Q: How does a binder grip helices where small, nonpolar alanines and leucines lie among charged glutamates? The target is a MarR-family DNA-binding transcriptional regulator from Actinomycetes, and the binder is a nanobody, each numbered sequentially along its chain.

Target: MLDDRPFHAMRLVLREHGIRWQRALPDLTKPQYAVLAALAEATELEQNLLVEAAASTKATLADLLARLEAQGVVERRTEPRDRRRRFVSLTDKGREIYAAARPRADAVSETFLRELEPDDRRELTRLLSLMVDSRGR

Starting nanobody: QVQLQESGGGLVQPGGSLRLSCAASGTISDNTGMGWYRQAPGKERELVASILSWGVKIYAESVEGRFTISRDNVKNTLYLQMNSLKPEDTAMYYCRDAKTNSWGQGTQVTVSS

The predicted pose of the binder on its target:
């Protein structure tokens, strides 16, 4: 019973966030945006690291990357000495899509976060990060 | 215009610990992603750990569980706690600000018996 209260609230927030996201960014799913953002910040990432960045599974990420690559948004290379290691980077088109999407994504987030006092906003982020960091144990 | 200065490197025995610091000065744009990279002699620069601008921390597989990245927004400083150090961790370590693509000058970490 007590374990469900925060997760139910999170579900409701994420549902409304998704509705607003679809209106603001109908051509880019949240996981696709997370991949673009991670690659914009890190320039090139091994594909396994994107699993964590995009909050995805290996299978879901593989499908997502295949679609982005087909659209010319990302490009992939294999490590010459270890073909199991794949690296992903943004193309110029991908960087342009991300740059155009970022202010719209930020605006969706601000619709919810502006209701929080600045200290509560920071505390929320801290608490969620703590929960995320504990998963690797 | 972000200026980055790493410190905290040094010589340490295998199994030892070091804490790297990266002080940022100048104009800091919004909540930017920051990270640590390293380059060993004869190798390409590689990601060690990063805090993405939305708070998610990522770690290279080779350091997972041994290194911890953190950030103090009041001091405007990025940290890398390195535990259980191995000779393979020997490298020059660089701090990077993702938004400006700014790099520090680096701090040397040498793990040797």
């Amino acid at each position: 019973m007590l374990d469900d209260r925060p997760f139910h609230a999170m579900r409701l927030v994420l549902r409304e966030h998704g509705i607003r996201w679809q209106r603001a960014l109908p051509d880019l799913t949240k996981p696709q945006y997370a991949v673009l953002a991670a690659l914009a910040e890190a320039t090139e990432l091994e594909q396994n690291l994107l699993v964590e960045a995009a909050a995805s599974t290996k299978a879901t990420l593989a499908d997502l990357l295949a679609r982005l690559e087909a659209q010319g948004v990302v490009e992939r290379r294999t490590e010459p000495r270890d073909r199991r290691r794949r690296f992903v980077s943004l193309t110029d088109k991908g960087r342009e899509i991300y740059a155009a999407a970022r202010p719209r994504a930020d605006a969706v987030s601000e619709t919810f976060l502006r209701e929080l006092e600045p200290d509560d906003r920071r505390e929320l982020t801290r608490l969620l990060s703590l929960m995320v960091d504990s998963r690797g144990r | 215009q972000v200026q980055l200065q790493e410190s905290g490197g040094g010589l340490v025995q295998p199994g030892g610990s070091l804490r790297l610091s990266c002080a940022a000065s100048g104009t800091i744009s919004d909540n930017t992603g920051m990270g640590w990279y390293r380059q060993a002699p004869g190798k390409e620069r590689e990601l060690v750990a990063s805090i993405l601008s939305w708070g998610v921390k990522i770690y290279a597989e080779s350091v997972e569980g041994r290194f911890t990245i953190s950030r103090d927004n009041v001091k405007n400083t990025l940290y890398l706690q390195m535990n259980s150090l191995k000779p393979e961790d020997t490298a020059m370590y660089y701090c990077r600000d993702a938004k400006t693509n700014s790099w520090g000058q680096g701090t040397q970490v040498t793990v040797s018996s």

A: It has to cover the nonpolar surface without stranding the charges. Every structure and effect here is predicted by a model, with no binding measured. The nanobody starts with CDR2 across the site and CDR3 beside the target's Glu41. Each round mutates the best design so far, the template.

Q: What do W54D and I58R do in CDR2?

A: They are expected to hurt. The binder's Trp54 covers target Ala37 and Ala38, and its Ile58 rests on target Leu45. The variant has no reliable placement, plausibly because both nonpolar contacts are traded for charges.

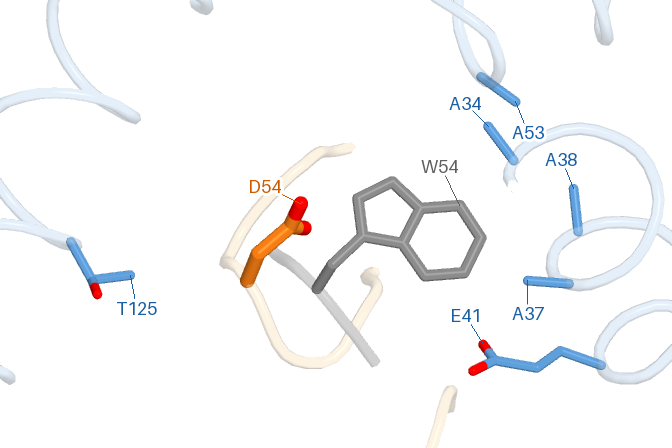
W54D overlaid on the template's pose near target Ala37 and Ala38, with the old side chain gray, the new orange and target residues blue. These views use one predicted model apiece and draw its polar contacts as dashes; only those that persist from model to model count as bonds in the text.

Q: What about S53G with G55I?

A: That pair ranks worse, and its pose is uncertain. The binder's Ser53 hydrogen-bonds to target Glu41 through both backbone and side chain, while Gly55 grazes target Ser129. Losing the hydroxyl or adding bulk at the glycine could be responsible.

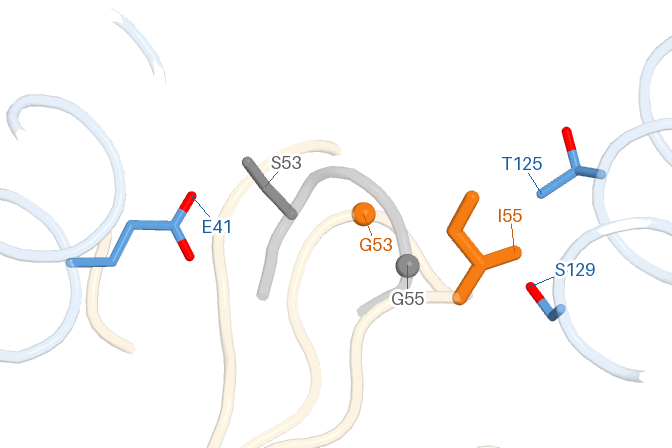
S53G and G55I overlaid on the template's pose, with target Glu41, Thr125 and Ser129.

Q: And S53M with W54F?

A: A predicted loss, with no dependable pose. Methionine cannot replace serine's side-chain hydrogen bond to target Glu41, and phenylalanine offers the alanines a smaller ring. This round cannot separate the two effects.

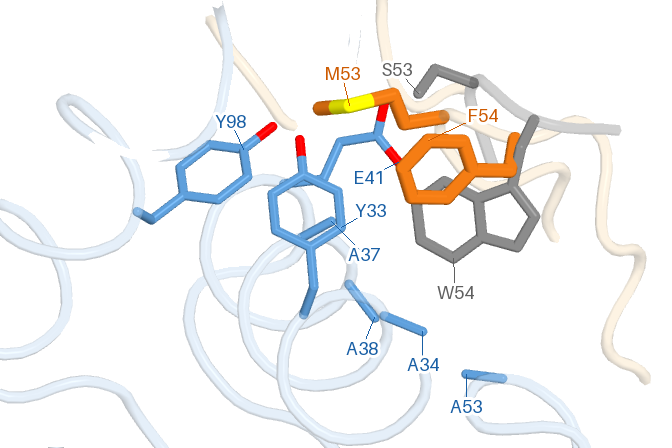
S53M and W54F with target Ala37, Ala38 and Glu41.

Q: How does I58L fare?

A: It ranks better and becomes the template. Both side chains lie against target Leu45, so the contact alone does not explain the gain. Leucine branches farther from the backbone and may fit more comfortably.

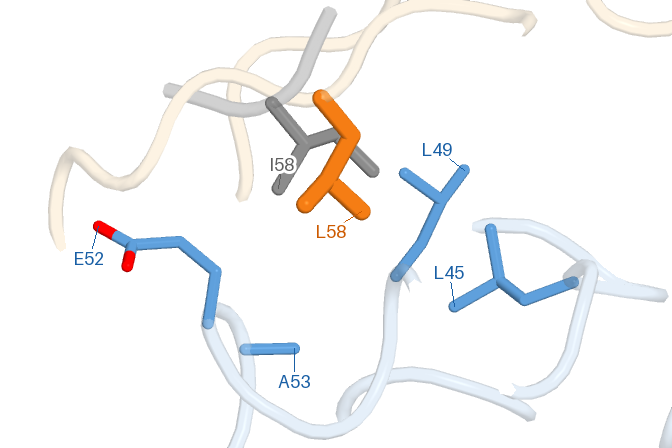
I58L with target Leu45, Leu49, Glu52 and Ala53.

Q: What happens with W54Y and V56R?

A: They rank far worse, leaving the binder's position unresolved. Tyrosine brings a hydroxyl toward the alanines that tryptophan covers. Arginine might seem suited to target Glu52, which the binder's Val56 leans on, but no salt bridge can be established.

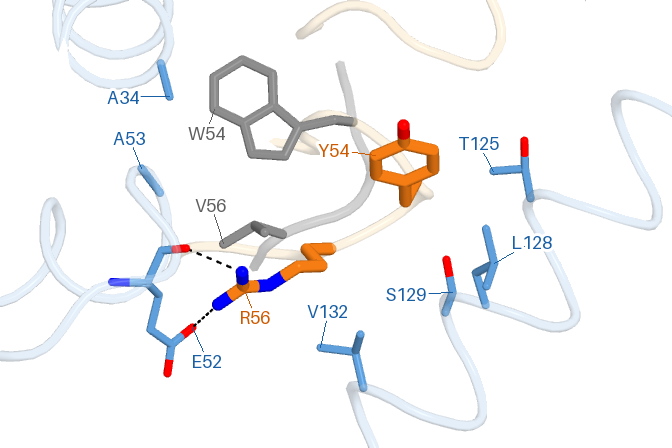
W54Y and V56R with target Ala34, Glu52 and Ala53.

Q: And L52V, also in CDR2?

A: A large predicted loss. In this template, Leu52 only brushes target Ala38, Glu41 and Ala53, yet valine leaves no trustworthy pose. Such light contacts hardly explain it; shortening the side chain and branching it near the backbone may disturb the loop.

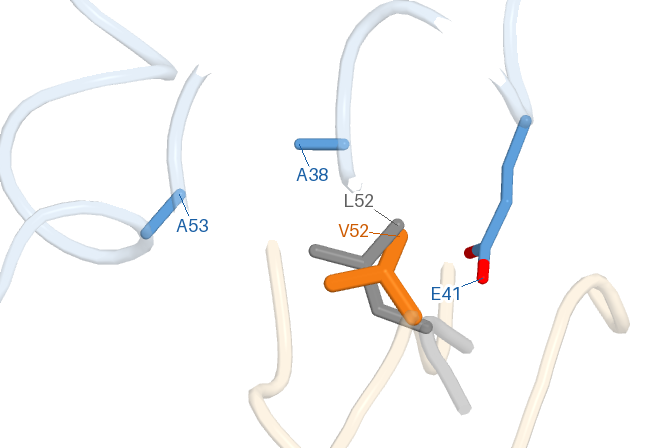
L52V with target Ala38, Glu41 and Ala53.

Q: What of S53I with W54F?

A: This is expected to hurt badly, and the model cannot place the binder confidently. The ring over the target's alanines shrinks again, while isoleucine puts a bulky hydrocarbon where serine's hydroxyl meets target Glu41.

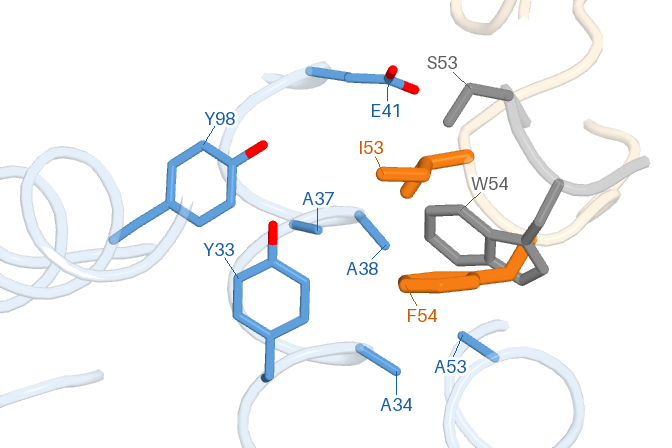
S53I and W54F with target Ala37, Ala38 and Glu41.

Q: What does S53R do alone?

A: It ranks far worse, with no settled pose. Arginine complements target Glu41 in charge, but this single mutation suggests that the position needs serine's short reach and close hydrogen bonding.

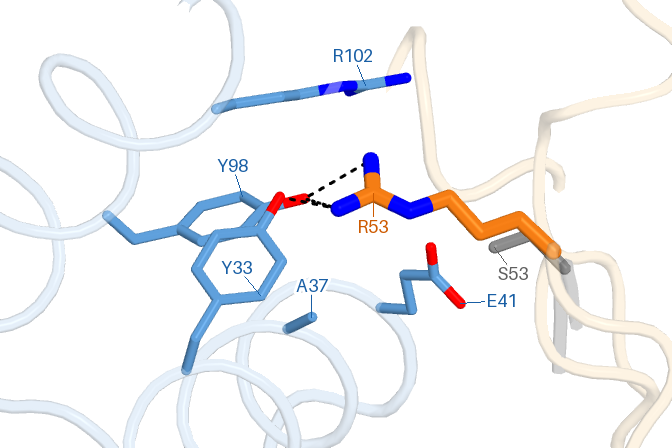
S53R with target Tyr33, Ala37 and Glu41.

Q: And Y59M, at the end of CDR2?

A: It ranks about the same, so the template stays. Tyrosine and methionine both just skim target Leu49, suggesting that the ring contributes little there.

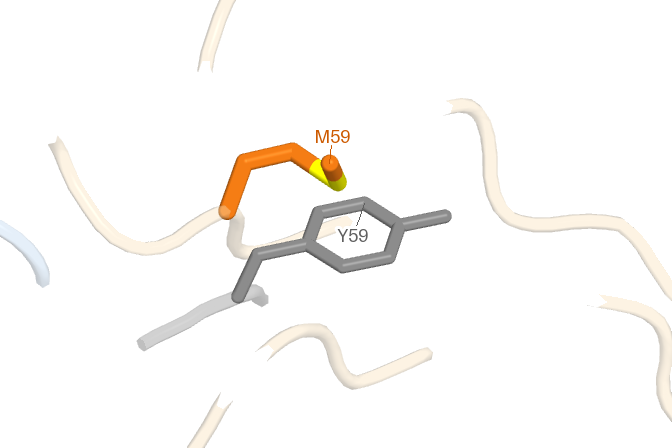
Y59M, with no target residue near enough to be drawn.

Q: What about L52M together with A98Y in CDR3?

A: A predicted gain, and both are carried forward. Met52 presses on target Ala38 and Glu41, which leucine only brushed. The binder's Tyr98 keeps alanine's contact with Glu41 and extends to target Ala42, so broader coverage may be the benefit.

Elsewhere, the binder's Trp54 reaches Glu41 and its Glu46 forms a salt bridge with target Arg85, though its Arg96 loses a hydrogen bond to the Glu41 backbone. One like-charge pairing goes, binder Glu61 with target Glu46, and another appears, binder Glu44 with target Glu79.

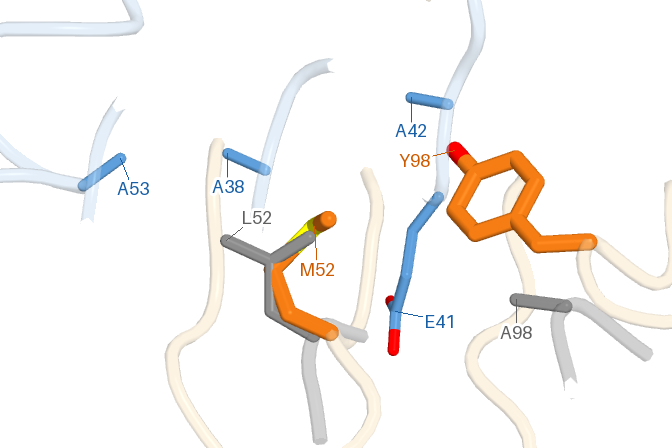
L52M and A98Y with target Ala38, Glu41 and Ala42.

Q: How do M52L and T100S compare with that?

A: They rank better and form the new template. The restored Leu52 keeps target Ala38 but gives up methionine's packing against Glu41. At CDR3 position 100, neither threonine nor serine touches the target consistently, so the contacts leave this gain unexplained.

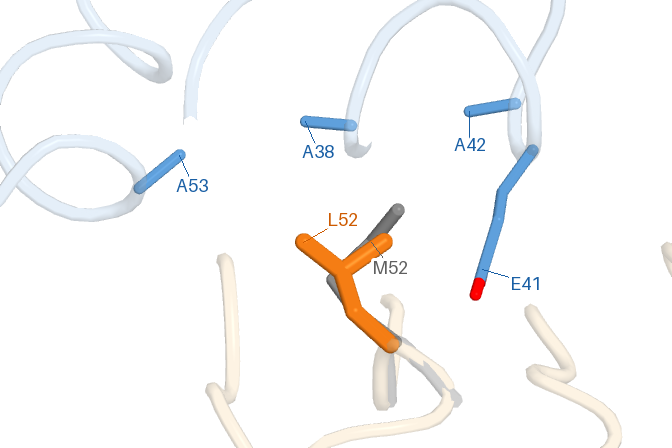
M52L with target Ala38, Glu41 and Ala42.

Q: And L52R with V56H?

A: A heavy predicted loss, without a credible pose. Leu52 sits on target Ala38 and Val56 on target Glu52. Both replacements are larger and more polar, and the alanine offers arginine's charge no partner.

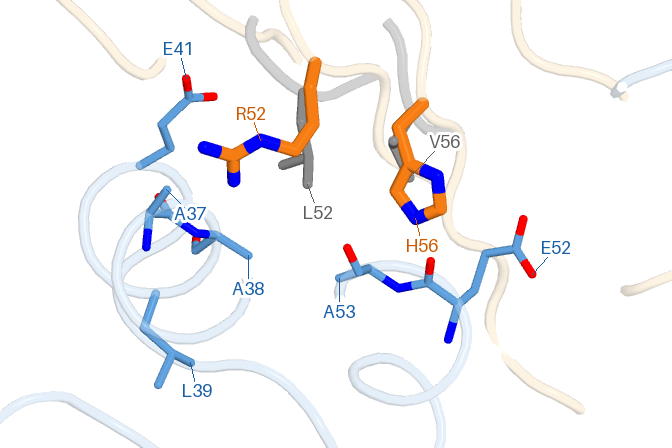
L52R and V56H overlaid on the template's pose, with target Ala38, Glu41 and Glu52.

Q: What do W54F and V56P do?

A: They are expected to help, and both join the template. Phe54 retains tryptophan's contacts with target Ala37 and Ala38 and adds Ala34. Pro56 lies on target Ala53 where valine met Glu52, and may also stiffen the loop. Neither earns sole credit, but phenylalanine's earlier losses now seem more likely due to the accompanying Ser53 replacements.

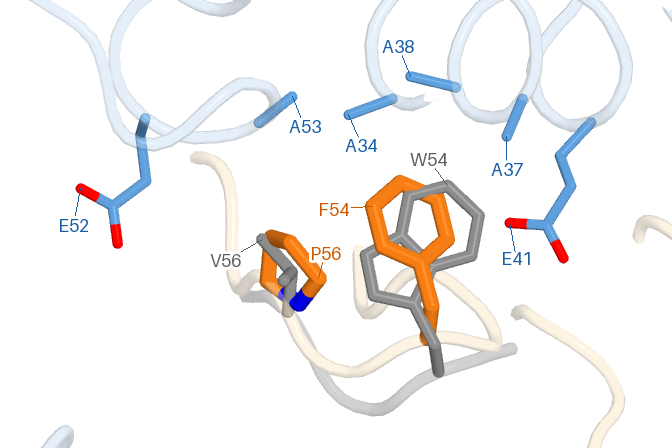
W54F and V56P with target Ala34, Ala37, Ala38, Glu52 and Ala53.

Q: What about F54K with Y98F?

A: These rank far worse, and the pose becomes doubtful. Lysine puts a charge where the ring covers three target alanines, the likelier problem. The binder's Tyr98, against target Glu41 and Ala42, also loses its hydroxyl, at unknown cost.

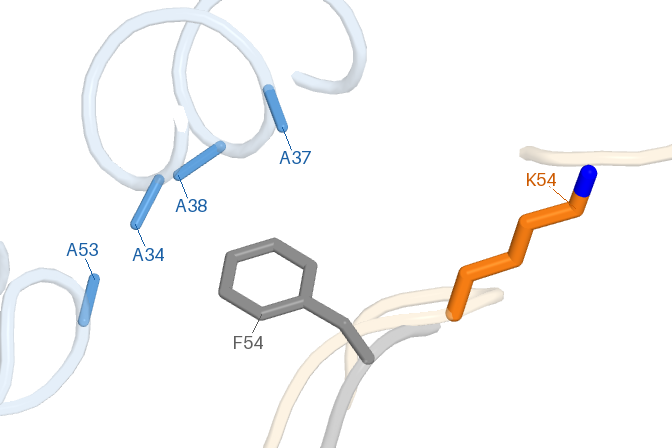
F54K with target Ala34, Ala37, Ala38 and Ala53.

Q: And L52S with S53N?

A: They are expected to hurt severely, with no firm placement. Serine removes most of the nonpolar side chain that meets target Ala38. Asparagine can hydrogen-bond, but may be too long to reproduce Ser53's geometry at target Glu41.

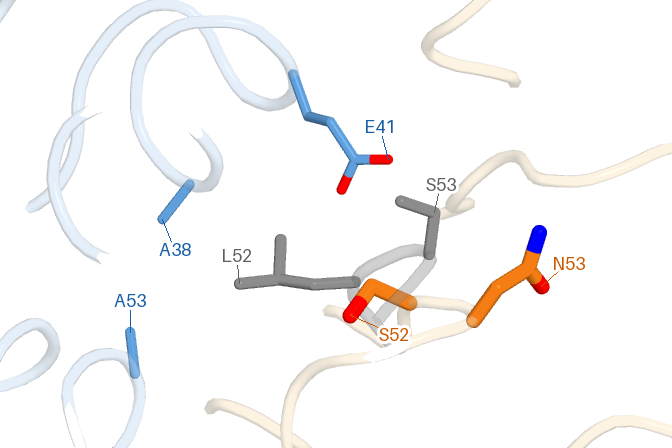
L52S and S53N overlaid on the template's pose, with target Ala38, Glu41 and Ala53.

Q: What does T32N do in CDR1?

A: No real change is predicted, and it is not kept. Threonine has no steady contact, whereas asparagine grazes target Glu41 and the binder's Gly33 gains a backbone hydrogen bond to that glutamate. An added bond need not improve a design.

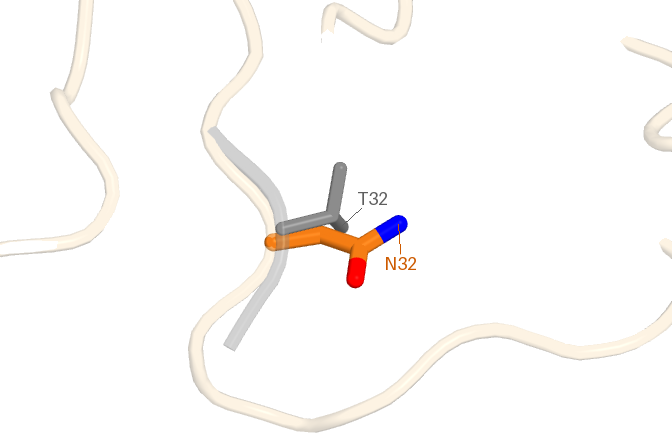
T32N, with no target residue close enough to appear.

Q: And Y59V with Y98R?

A: A large predicted loss, with the binder's placement unclear. Its Tyr59 only skims target Leu49 and tolerated methionine, so suspicion falls on losing the Tyr98 ring against target Glu41 and Ala42, although valine could contribute.

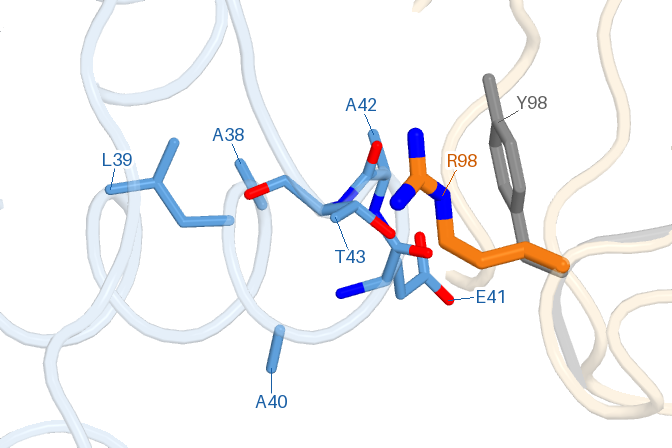
Y98R overlaid on the template's pose, with target Ala38, Glu41 and Ala42.

Q: Which design ranks best overall?

A: The one carrying W54F, V56P, I58L, A98Y and T100S. It ranks far better than the start, and its interface is predicted with confidence.

Final nanobody: QVQLQESGGGLVQPGGSLRLSCAASGTISDNTGMGWYRQAPGKERELVASILSFGPKLYAESVEGRFTISRDNVKNTLYLQMNSLKPEDTAMYYCRDYKSNSWGQGTQVTVSS

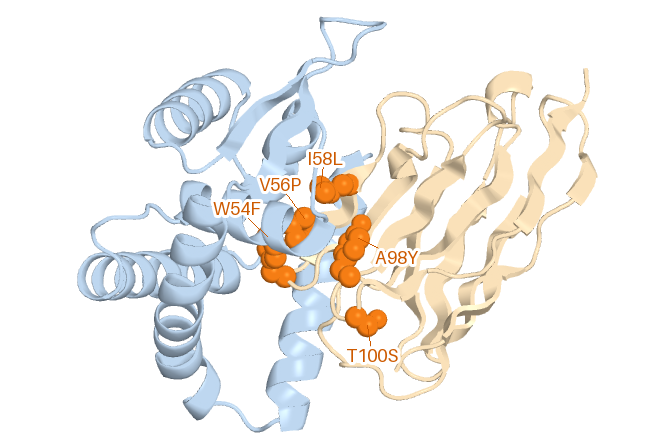
The final complex, with the target pale blue, the binder pale orange and side chains that differ from the start as orange spheres.

Q: What does this target want from a binder?

A: The predictions favor a largely nonpolar CDR2 around one small polar anchor, Ser53, whose backbone and hydroxyl both bond to target Glu41. Around it, Leu52 meets target Ala38, the Phe54 ring covers Ala34, Ala37 and Ala38, and compact Pro56 sits on Ala53. The binder's Leu58 spans target Leu45, Glu52 and Ala53.

The binder's charges have specific partners: Lys57 forms a salt bridge with target Asp133, and Arg96 hydrogen-bonds to target Thr43 and the Ala42 backbone, though neither is tested by mutation. In CDR3, the favored design lays the aromatic Tyr98 over target Glu41 and Ala42.

The predictions argue against replacing Ser53 or shortening Leu52. They also disfavor new charges at binder positions 52, 54, 56, 58 and 98, although that evidence comes from paired mutations. Nearby glutamates are not reason enough to add arginine, since every variant that does so ranks worse.